Scientist: The target is Immunity protein 35 from Thermomonosporaceae: MPDRRSGRHTGRAWDAPRETDTRRAQVWALAQVLKAHGYGVEVAESEPLLVVAVSSGSPVQVRCDYRQDCGGEPWFFLTGGGPLAAADGDHLQDAVVAVKGALARRG

The starting nanobody, numbered sequentially along its chain, is: EVQLVESGGGLVQPGRSLTLSCAASGFLVILLMMGWYRQAPGKQRELVAAINIFGTDYADSVKGRFTISRDNAKNSIYLQMNSLRPEDTALYYCAAKKLHRPEKVYWGQGTQVTVSS

In silico complex, binder last:
Amino acid sequence: MPDRRSGRHTGRAWDAPRETDTRRAQVWALAQVLKAHGYGVEVAESEPLLVVAVSSGSPVQVRCDYRQDCGGEPWFFLTGGGPLAAADGDHLQDAVVAVKGALARRG
Amino acid sequence: EVQLVESGGGLVQPGRSLTLSCAASGFLVILLMMGWYRQAPGKQRELVAAINIFGTDYADSVKGRFTISRDNAKNSIYLQMNSLRPEDTALYYCAAKKLHRPEKVYWGQGTQVTVSS
Repeated sequence: MPDRRSGRHTGRAWDAPRETDTRRAQVWALAQVLKAHGYGVEVAESEPLLVVAVSSGSPVQVRCDYRQDCGGEPWFFLTGGGPLAAADGDHLQDAVVAVKGALARRG
Repeated sequence: EVQLVESGGGLVQPGRSLTLSCAASGFLVILLMMGWYRQAPGKQRELVAAINIFGTDYADSVKGRFTISRDNAKNSIYLQMNSLRPEDTALYYCAAKKLHRPEKVYWGQGTQVTVSS
């Protein structure tokens, strides 16, 4: 095994790793968009989960997980609820609309 | 559609520093693999530095001198180039791929860096 290829020259940040778990990145992206809409949002430290602050009641929680009935693709879900939107960077606004709807139902 | 606009190129003396910027629009940089390529006249385009949410990588020729970084709030990446040498002279391109669907590479138009006495 050539030692010249043992690490630093591979461009790994450019050549998508073999089994990249993108779920936390997708949650961070959604959190960024929700914060831009004025929501208080906390992202869990190690899990693909965010929490939207509410004035009363249980917080709204969104997780990113694989959706088996859609080919195992990553999706956003309400914790304790159903799927919101595909977690692919192209459907972030749909996810925001769904979260806004969930928040409105609490009031 | 992902669009990339580079800036910050210029003429500098050897040993000096320069910072390149790449502003992205149409997609969040946190969900991109992004990098800087350079191409000198008569040479192949080469990857200089790359960044995604998981880490960074550098070409051996620039390690210790160049630093890539990402600013999610400005939706931008940067290349800090220190201790510049004449051989760093090149047209520098910002490039990106979507983490989820990396088949397409998006390119900026490039910014020229010239290192000359």

Colleague: All structures here are computed, and every effect on binding is a prediction rather than a measurement.

Scientist: What happens when the binder's CDR2 changes isoleucine 53 to proline and threonine 56 to aspartate?

Colleague: The predicted effect is positive, and this variant becomes the reference. Pro53 keeps isoleucine's contact with target Trp28 but gives up Ala25, while position 56 stays peripheral. The binder gains contacts along target Asp15, Ala16 and Pro17 and loses those with Asp88 and Asp90. That trade may be worthwhile, though neither mutation can be credited alone.

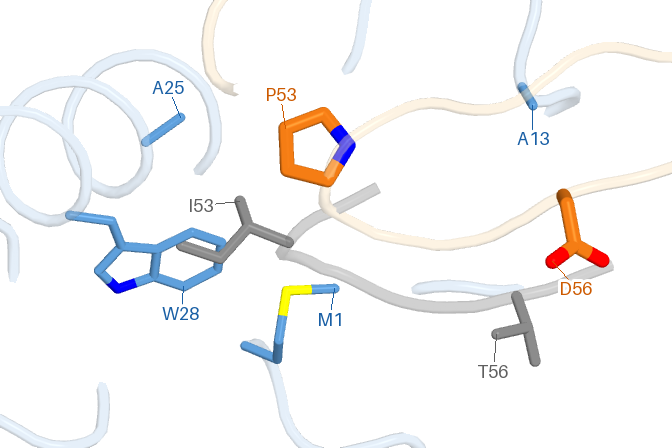
Isoleucine 53 to proline and threonine 56 to aspartate, with old side chains gray, new ones orange, and target residues including Ala13, Ala25 and Trp28 blue. In every panel, a dashed line is a polar contact in that particular model; the description keeps to bonds found in a majority of the models.

Scientist: What about leucine 28 to arginine, phenylalanine 54 to glutamine and alanine 95 to phenylalanine?

Colleague: That variant scores far below the reference and cannot be placed reliably on the target. In the reference, Leu28 meets target Leu92, Phe54 lies against Pro17, Asp21 and Ala25, and Ala95 adjoins Trp14. Lost hydrophobic contact or crowding of the tryptophan could be responsible.

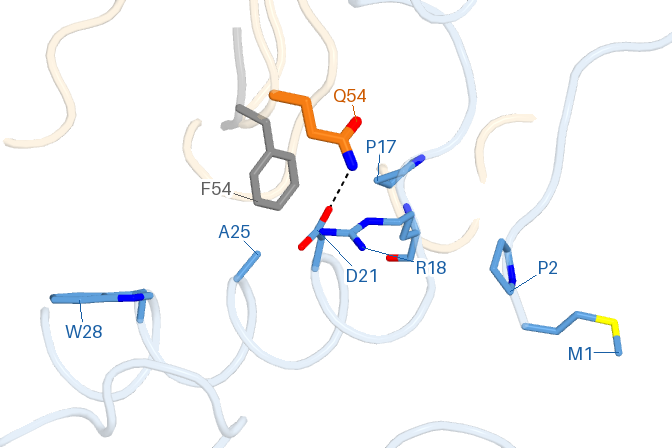
Phenylalanine 54 to glutamine, with target Pro17, Asp21, Ala25 and Trp28.

Scientist: And methionine 33 to isoleucine, proline 53 to isoleucine and histidine 100 to tyrosine?

Colleague: Together they are expected to hurt a great deal. Met33 in CDR1 spans target Trp14, Asp15 and Ala16, whereas the shorter, branched isoleucine reaches only Trp14. Ile53 recovers target Ala25, and Tyr100 in CDR3 adds Thr22 and Asp88, apparently without compensating.

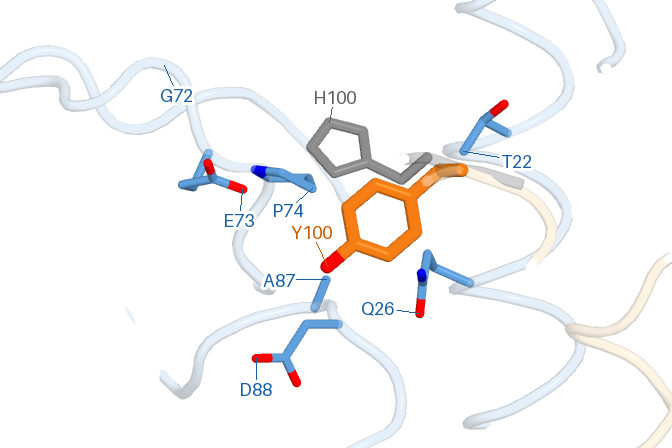
Histidine 100 to tyrosine, with target Thr22, Pro74 and Asp88.

Scientist: How do phenylalanine 54 to leucine and lysine 97 to methionine fare?

Colleague: They are computed to be strongly unfavorable, with no dependable binding arrangement. The pair removes the ring beside target Pro17 and the CDR3 lysine that hydrogen-bonds to the backbone of target Trp14. Methionine's side chain cannot donate such a bond, but either loss might matter.

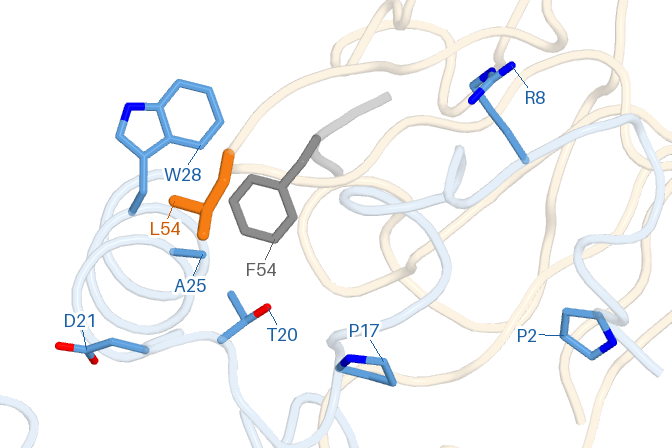
Phenylalanine 54 to leucine, with target Pro17, Asp21, Ala25 and Trp28.

Scientist: Suppose the mutations are aspartate 56 to glutamine, aspartate 57 to glutamate and valine 105 to tryptophan.

Colleague: This variant is predicted to bind more tightly and becomes the reference. Glu57 keeps the hydrogen bond to the target backbone at Ala13 and adds one at Arg12. Gln56 makes no lasting contact, and Trp105 in CDR3 meets target Trp14 as valine does. A better hold on that loop may contribute, although binder Met33 loses Asp15 and Ala16.

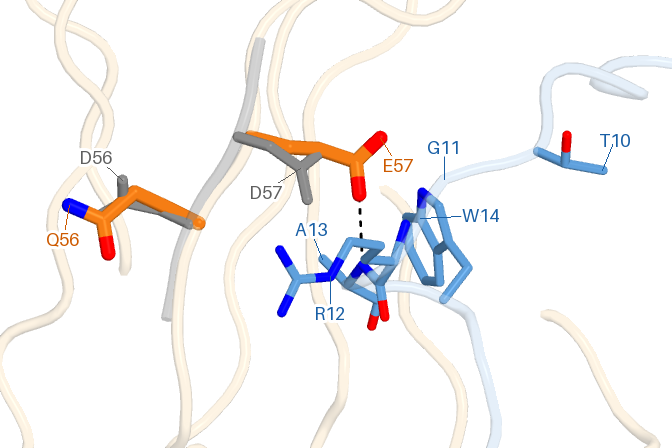
Aspartate 57 to glutamate and aspartate 56 to glutamine, with the old binder overlaid on the new pose beside target Thr10 through Trp14.

Scientist: What comes of glutamate 57 to aspartate, leucine 99 to isoleucine and tryptophan 105 to isoleucine?

Colleague: The variant scores above the reference and replaces it. Asp57 now hydrogen-bonds to the target backbone at Gly11 as well as Arg12 and Ala13. Ile99 keeps target Pro17 and adds Thr22, Ile105 stays against Trp14, and binder Met33 regains its lost contacts. Since aspartate makes fewer bonds in an earlier reference, its fit probably depends on the surrounding residues.

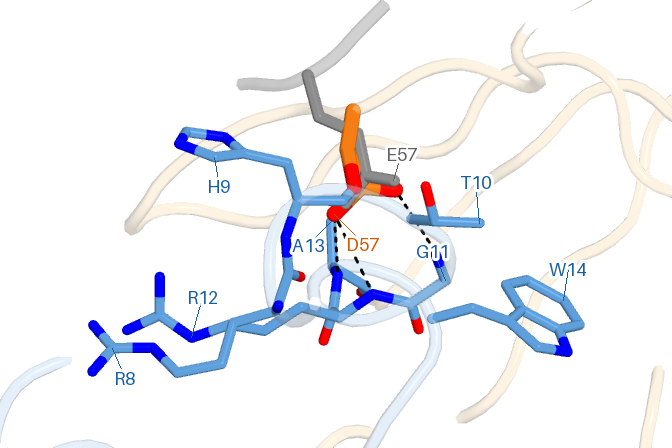
Glutamate 57 to aspartate, with target Gly11, Arg12 and Ala13.

Scientist: How about isoleucine 30 to lysine, alanine 50 to valine and histidine 100 to tyrosine?

Colleague: The predicted effect is strongly negative, and the binder's placement is uncertain. Lysine puts charge where Ile30 meets target Trp28 and Ala29, valine adds bulk beside target Ala13 and Trp14, and tyrosine replaces a histidine bonded to the target's Asp88 backbone. Any of these could contribute.

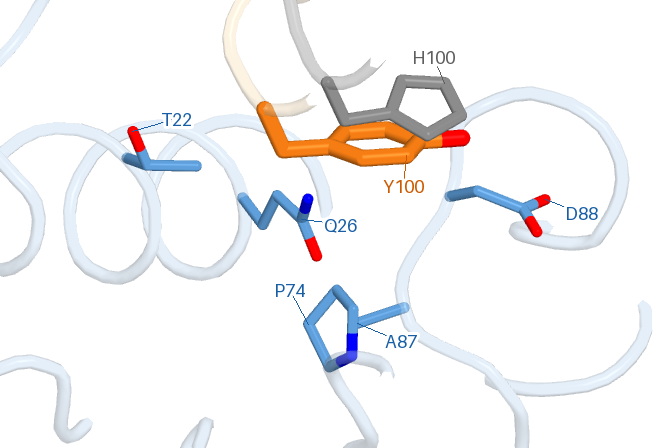
Histidine 100 to tyrosine, with target Thr22, Gln26, Pro74 and Asp88.

Scientist: What do methionine 34 to arginine and isoleucine 51 to leucine do?

Colleague: They are expected to hurt considerably. Before and after, these positions only graze target Trp14 and Ala13, so their own contacts do not explain it. Both usually face a nanobody's core, and a disturbance there might explain why binder Leu28, Met33 and Phe54 each lose contact area.

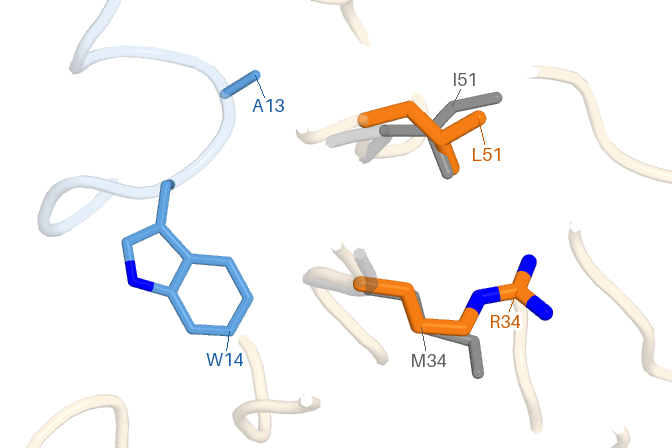
Methionine 34 to arginine and isoleucine 51 to leucine, with target Ala13 and Trp14.

Scientist: And methionine 33 to isoleucine, isoleucine 99 to phenylalanine and histidine 100 to tyrosine?

Colleague: That combination is predicted to bind much more weakly. Ile33 again gives up target Asp15 and Ala16. Phe99 adds target Ala25, and Tyr100 trades the Asp88 backbone bond for one to Glu73. Binder Leu28 and Ile30 also lose hydrophobic contacts, suggesting that CDR1 sits less well.

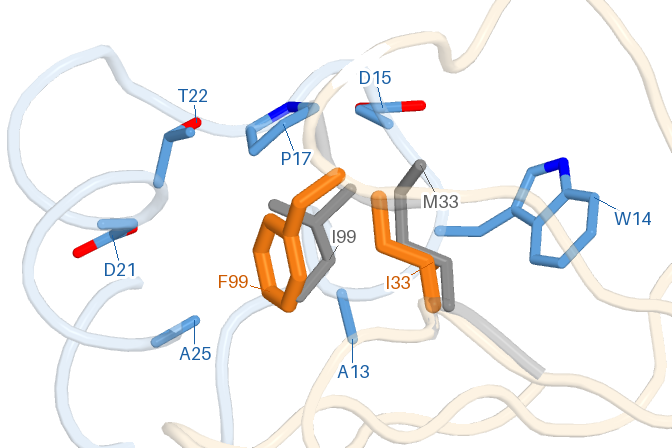
Methionine 33 to isoleucine and isoleucine 99 to phenylalanine, with target Trp14, Asp15, Pro17, Thr22 and Ala25.

Scientist: Take leucine 31 to phenylalanine, isoleucine 51 to valine and alanine 96 to serine.

Colleague: They are computed to be highly unfavorable. Leu31 in CDR1 rests on the target helix at Ala25, Gln26 and Ala29. Phenylalanine leaves Ala25 and reaches Asp88 and Gly89, while binder His100 loses Asp88. The ring may be too large here, though the other mutations, at the fringe of the interface, could act indirectly.

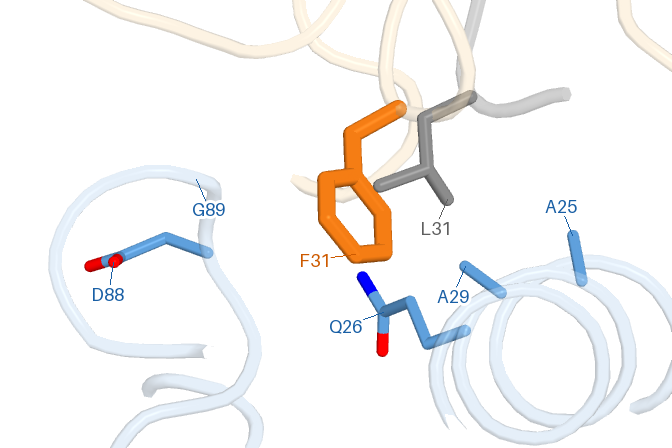
Leucine 31 to phenylalanine, with target Ala25, Gln26, Ala29, Asp88 and Gly89.

Scientist: What about methionine 33 to isoleucine, proline 53 to valine and histidine 100 to tyrosine?

Colleague: This scores far below the reference. Val53 gains target Ala25, but Ile33 keeps only Trp14, and Tyr100 touches Asp88 without the backbone hydrogen bond. Extra contact with the helix seems not to offset the losses on the target's loops.

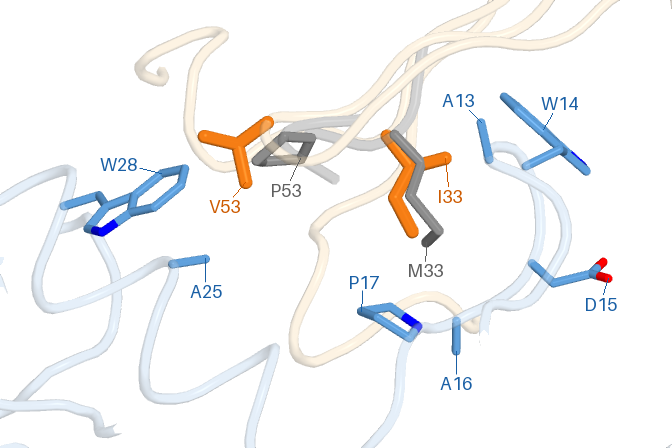
Methionine 33 to isoleucine and proline 53 to valine, with target Trp14, Asp15, Ala16, Ala25 and Trp28.

Scientist: How do phenylalanine 27 to lysine, phenylalanine 54 to serine and alanine 95 to glutamate compare?

Colleague: Their predicted effect is strongly negative. The binder shifts, with Lys27 leaving target Gly89 for a salt bridge to Asp90, and Ser54 exchanging Ala25 and Trp28 for hydrogen bonds to Asp21 and the Arg18 backbone. Binder positions 33, 37 and 95 all lose their packing against target Trp14. A charge beside that ring plausibly costs more than the new polar bonds return.

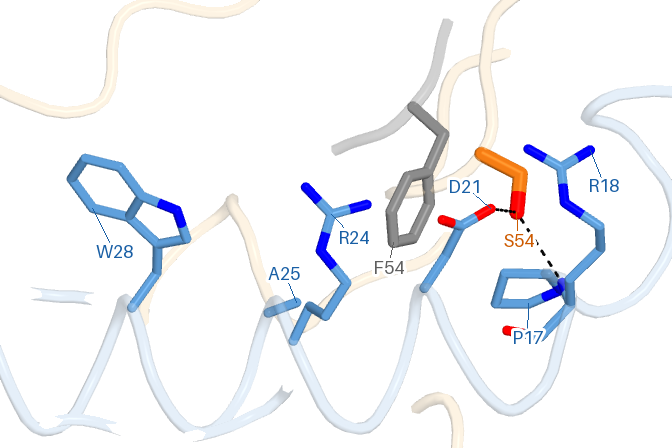
Phenylalanine 54 to serine, with target Pro17, Arg18, Asp21 and Trp28.

Scientist: And asparagine 52 to proline, phenylalanine 54 to asparagine and glycine 55 to aspartate?

Colleague: These CDR2 mutations are expected to hurt badly. Pro52 lacks asparagine's hydrogen bond to the target's Ala13 backbone, Asn54 only brushes Thr20 and Asp21, and Asp55 finds no steady partner. The binder moves, perhaps because the loop changes shape as well as losing its aromatic contact.

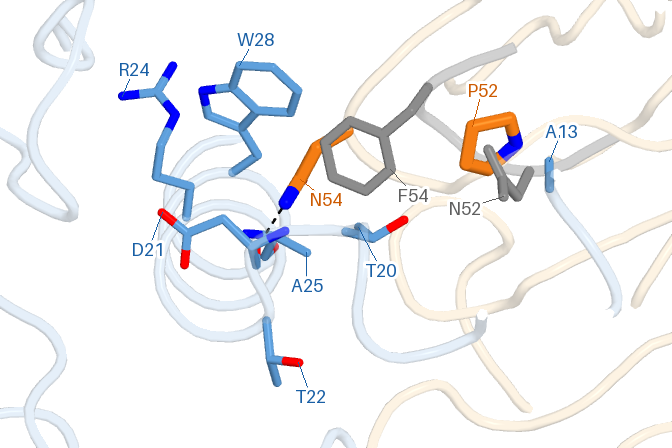
Phenylalanine 54 to asparagine and asparagine 52 to proline, with target Ala13, Thr20, Asp21 and Trp28.

Scientist: What follows from phenylalanine 27 to tyrosine, leucine 28 to serine and aspartate 57 to histidine?

Colleague: The variant is predicted to bind far more weakly. Tyr27 adds a hydrogen bond to the target's Asp88 backbone, but Ser28 loses leucine's contacts with Ala29 and Leu92. His57 loses the backbone bonds along target Gly11 to Ala13. Both a hydrophobic and a polar attachment disappear, so the cost cannot be assigned to one.

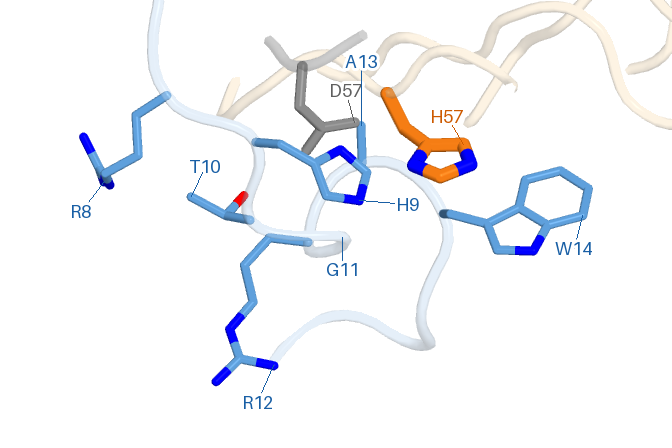
Aspartate 57 to histidine, with target Gly11, Arg12 and Ala13.

Scientist: Consider leucine 31 to tyrosine, glycine 55 to tyrosine and aspartate 57 to threonine.

Colleague: The set is computed to be very unfavorable. Tyr55 gains a hydrogen bond to target Arg12, but Thr57 loses the one to Gly11. Tyr31, like phenylalanine there, leaves target Ala25, and binder Leu28 loses Ala29 and Leu92. This again suggests that a ring at 31 displaces its neighbors.

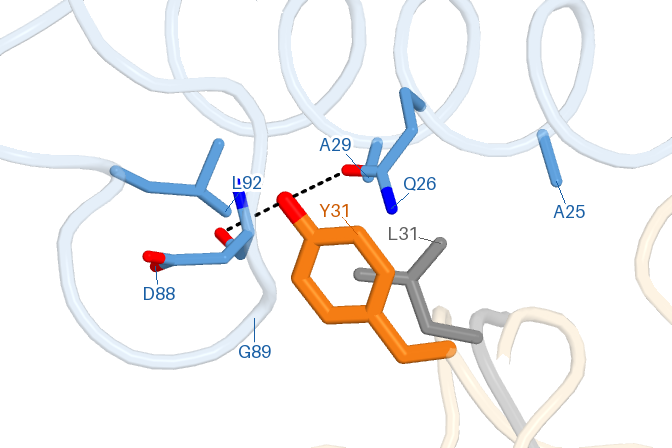
Leucine 31 to tyrosine, with target Ala25, Gln26, Ala29, Gly89 and Leu92.

Scientist: What about methionine 33 to tyrosine with isoleucine 51 to aspartate?

Colleague: The pair scores far below the reference and yields no trustworthy complex. Tyrosine may be too rigid to follow target Trp14 through Ala16 as methionine does. Ile51 hardly meets the target, so aspartate there more likely upsets the binder's own core.

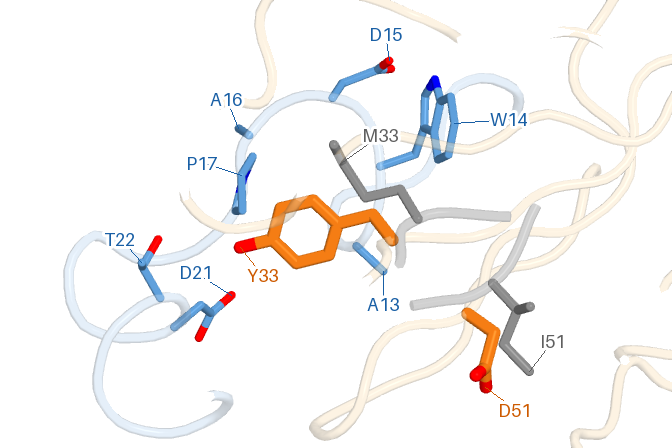
Methionine 33 to tyrosine and isoleucine 51 to aspartate, with target Ala13 through Pro17.

Scientist: And glycine 35 to leucine with tyrosine 58 to arginine?

Colleague: The predicted effect is negative, though less severe. Neither position has much target contact before or after, but framework Tyr37 loses both its hydrogen bond and its packing with target Trp14. A side chain at 35 may intrude on the space around that tryptophan.

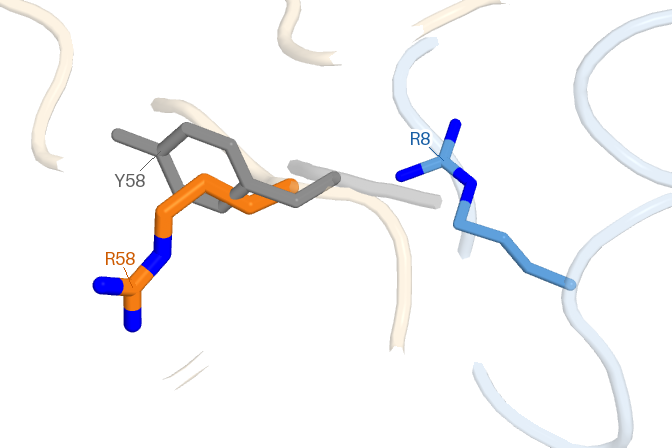
Tyrosine 58 to arginine, with target Arg8.

Scientist: How do leucine 28 to proline, methionine 33 to isoleucine and isoleucine 99 to phenylalanine fare?

Colleague: They are expected to hurt substantially. Pro28 loses target Ala29 and only skims Leu92, while Ile33 exchanges Asp15 and Ala16 for Pro17. Phe99 adds target Ala25, but binder His100 loses its bond to Asp88. Every Ile33 variant fares poorly, which hints that methionine's reach matters, although that mutation never appears alone.

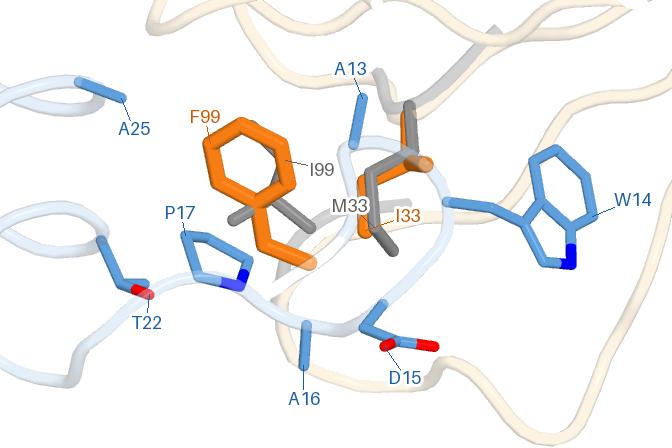
Methionine 33 to isoleucine and isoleucine 99 to phenylalanine, with target Trp14 through Pro17, Thr22 and Ala25.

Scientist: Which design is best overall?

Colleague: It is the reference carrying Pro53, Gln56, Ile99 and Ile105, with aspartate restored at 57. It scores far above the start, and its interface is predicted with confidence. Its sequence is: EVQLVESGGGLVQPGRSLTLSCAASGFLVILLMMGWYRQAPGKQRELVAAINPFGQDYADSVKGRFTISRDNAKNSIYLQMNSLRPEDTALYYCAAKKIHRPEKIYWGQGTQVTVSS

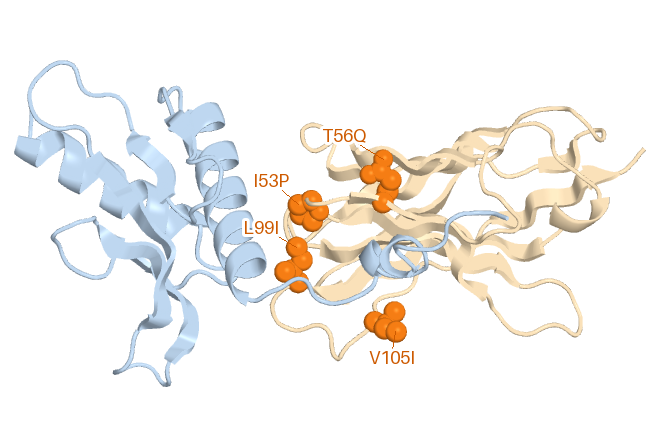
The whole final complex, with the target pale blue, the binder pale orange and side chains that differ from the start as orange spheres.

Scientist: So what does this target want from a binder?

Colleague: The predictions favor a snug, largely hydrophobic pocket for target Trp14, formed by binder Met33, Tyr37, Leu47, Ala50, Ala95, Lys97 and Ile105. Position 33 seems best long and flexible, with 35, 50 and 95 small. Alongside, the polar Asn52, Asp57 and Lys97 hydrogen-bond to the target backbone from Gly11 to Trp14.

For the target helix around Ala25, Trp28 and Ala29, they favor aliphatic Leu28, Ile30 and Leu31, compact Pro53 and aromatic Phe54. In CDR3, Ile99 covers target Pro17 and Thr22, and His100 bonds to the Asp88 backbone.

Because the mutations come in groups, these preferences are inferences. The predictions argue against charge or bulk at the pocket's small positions, rings at 31, tyrosine at 100, replacing Leu28, Met33 or Phe54, and disturbing the probable core at 34 and 51. New contacts at the rim do not appear to make up for a poorer fit on the Trp14 loop and the neighboring helix.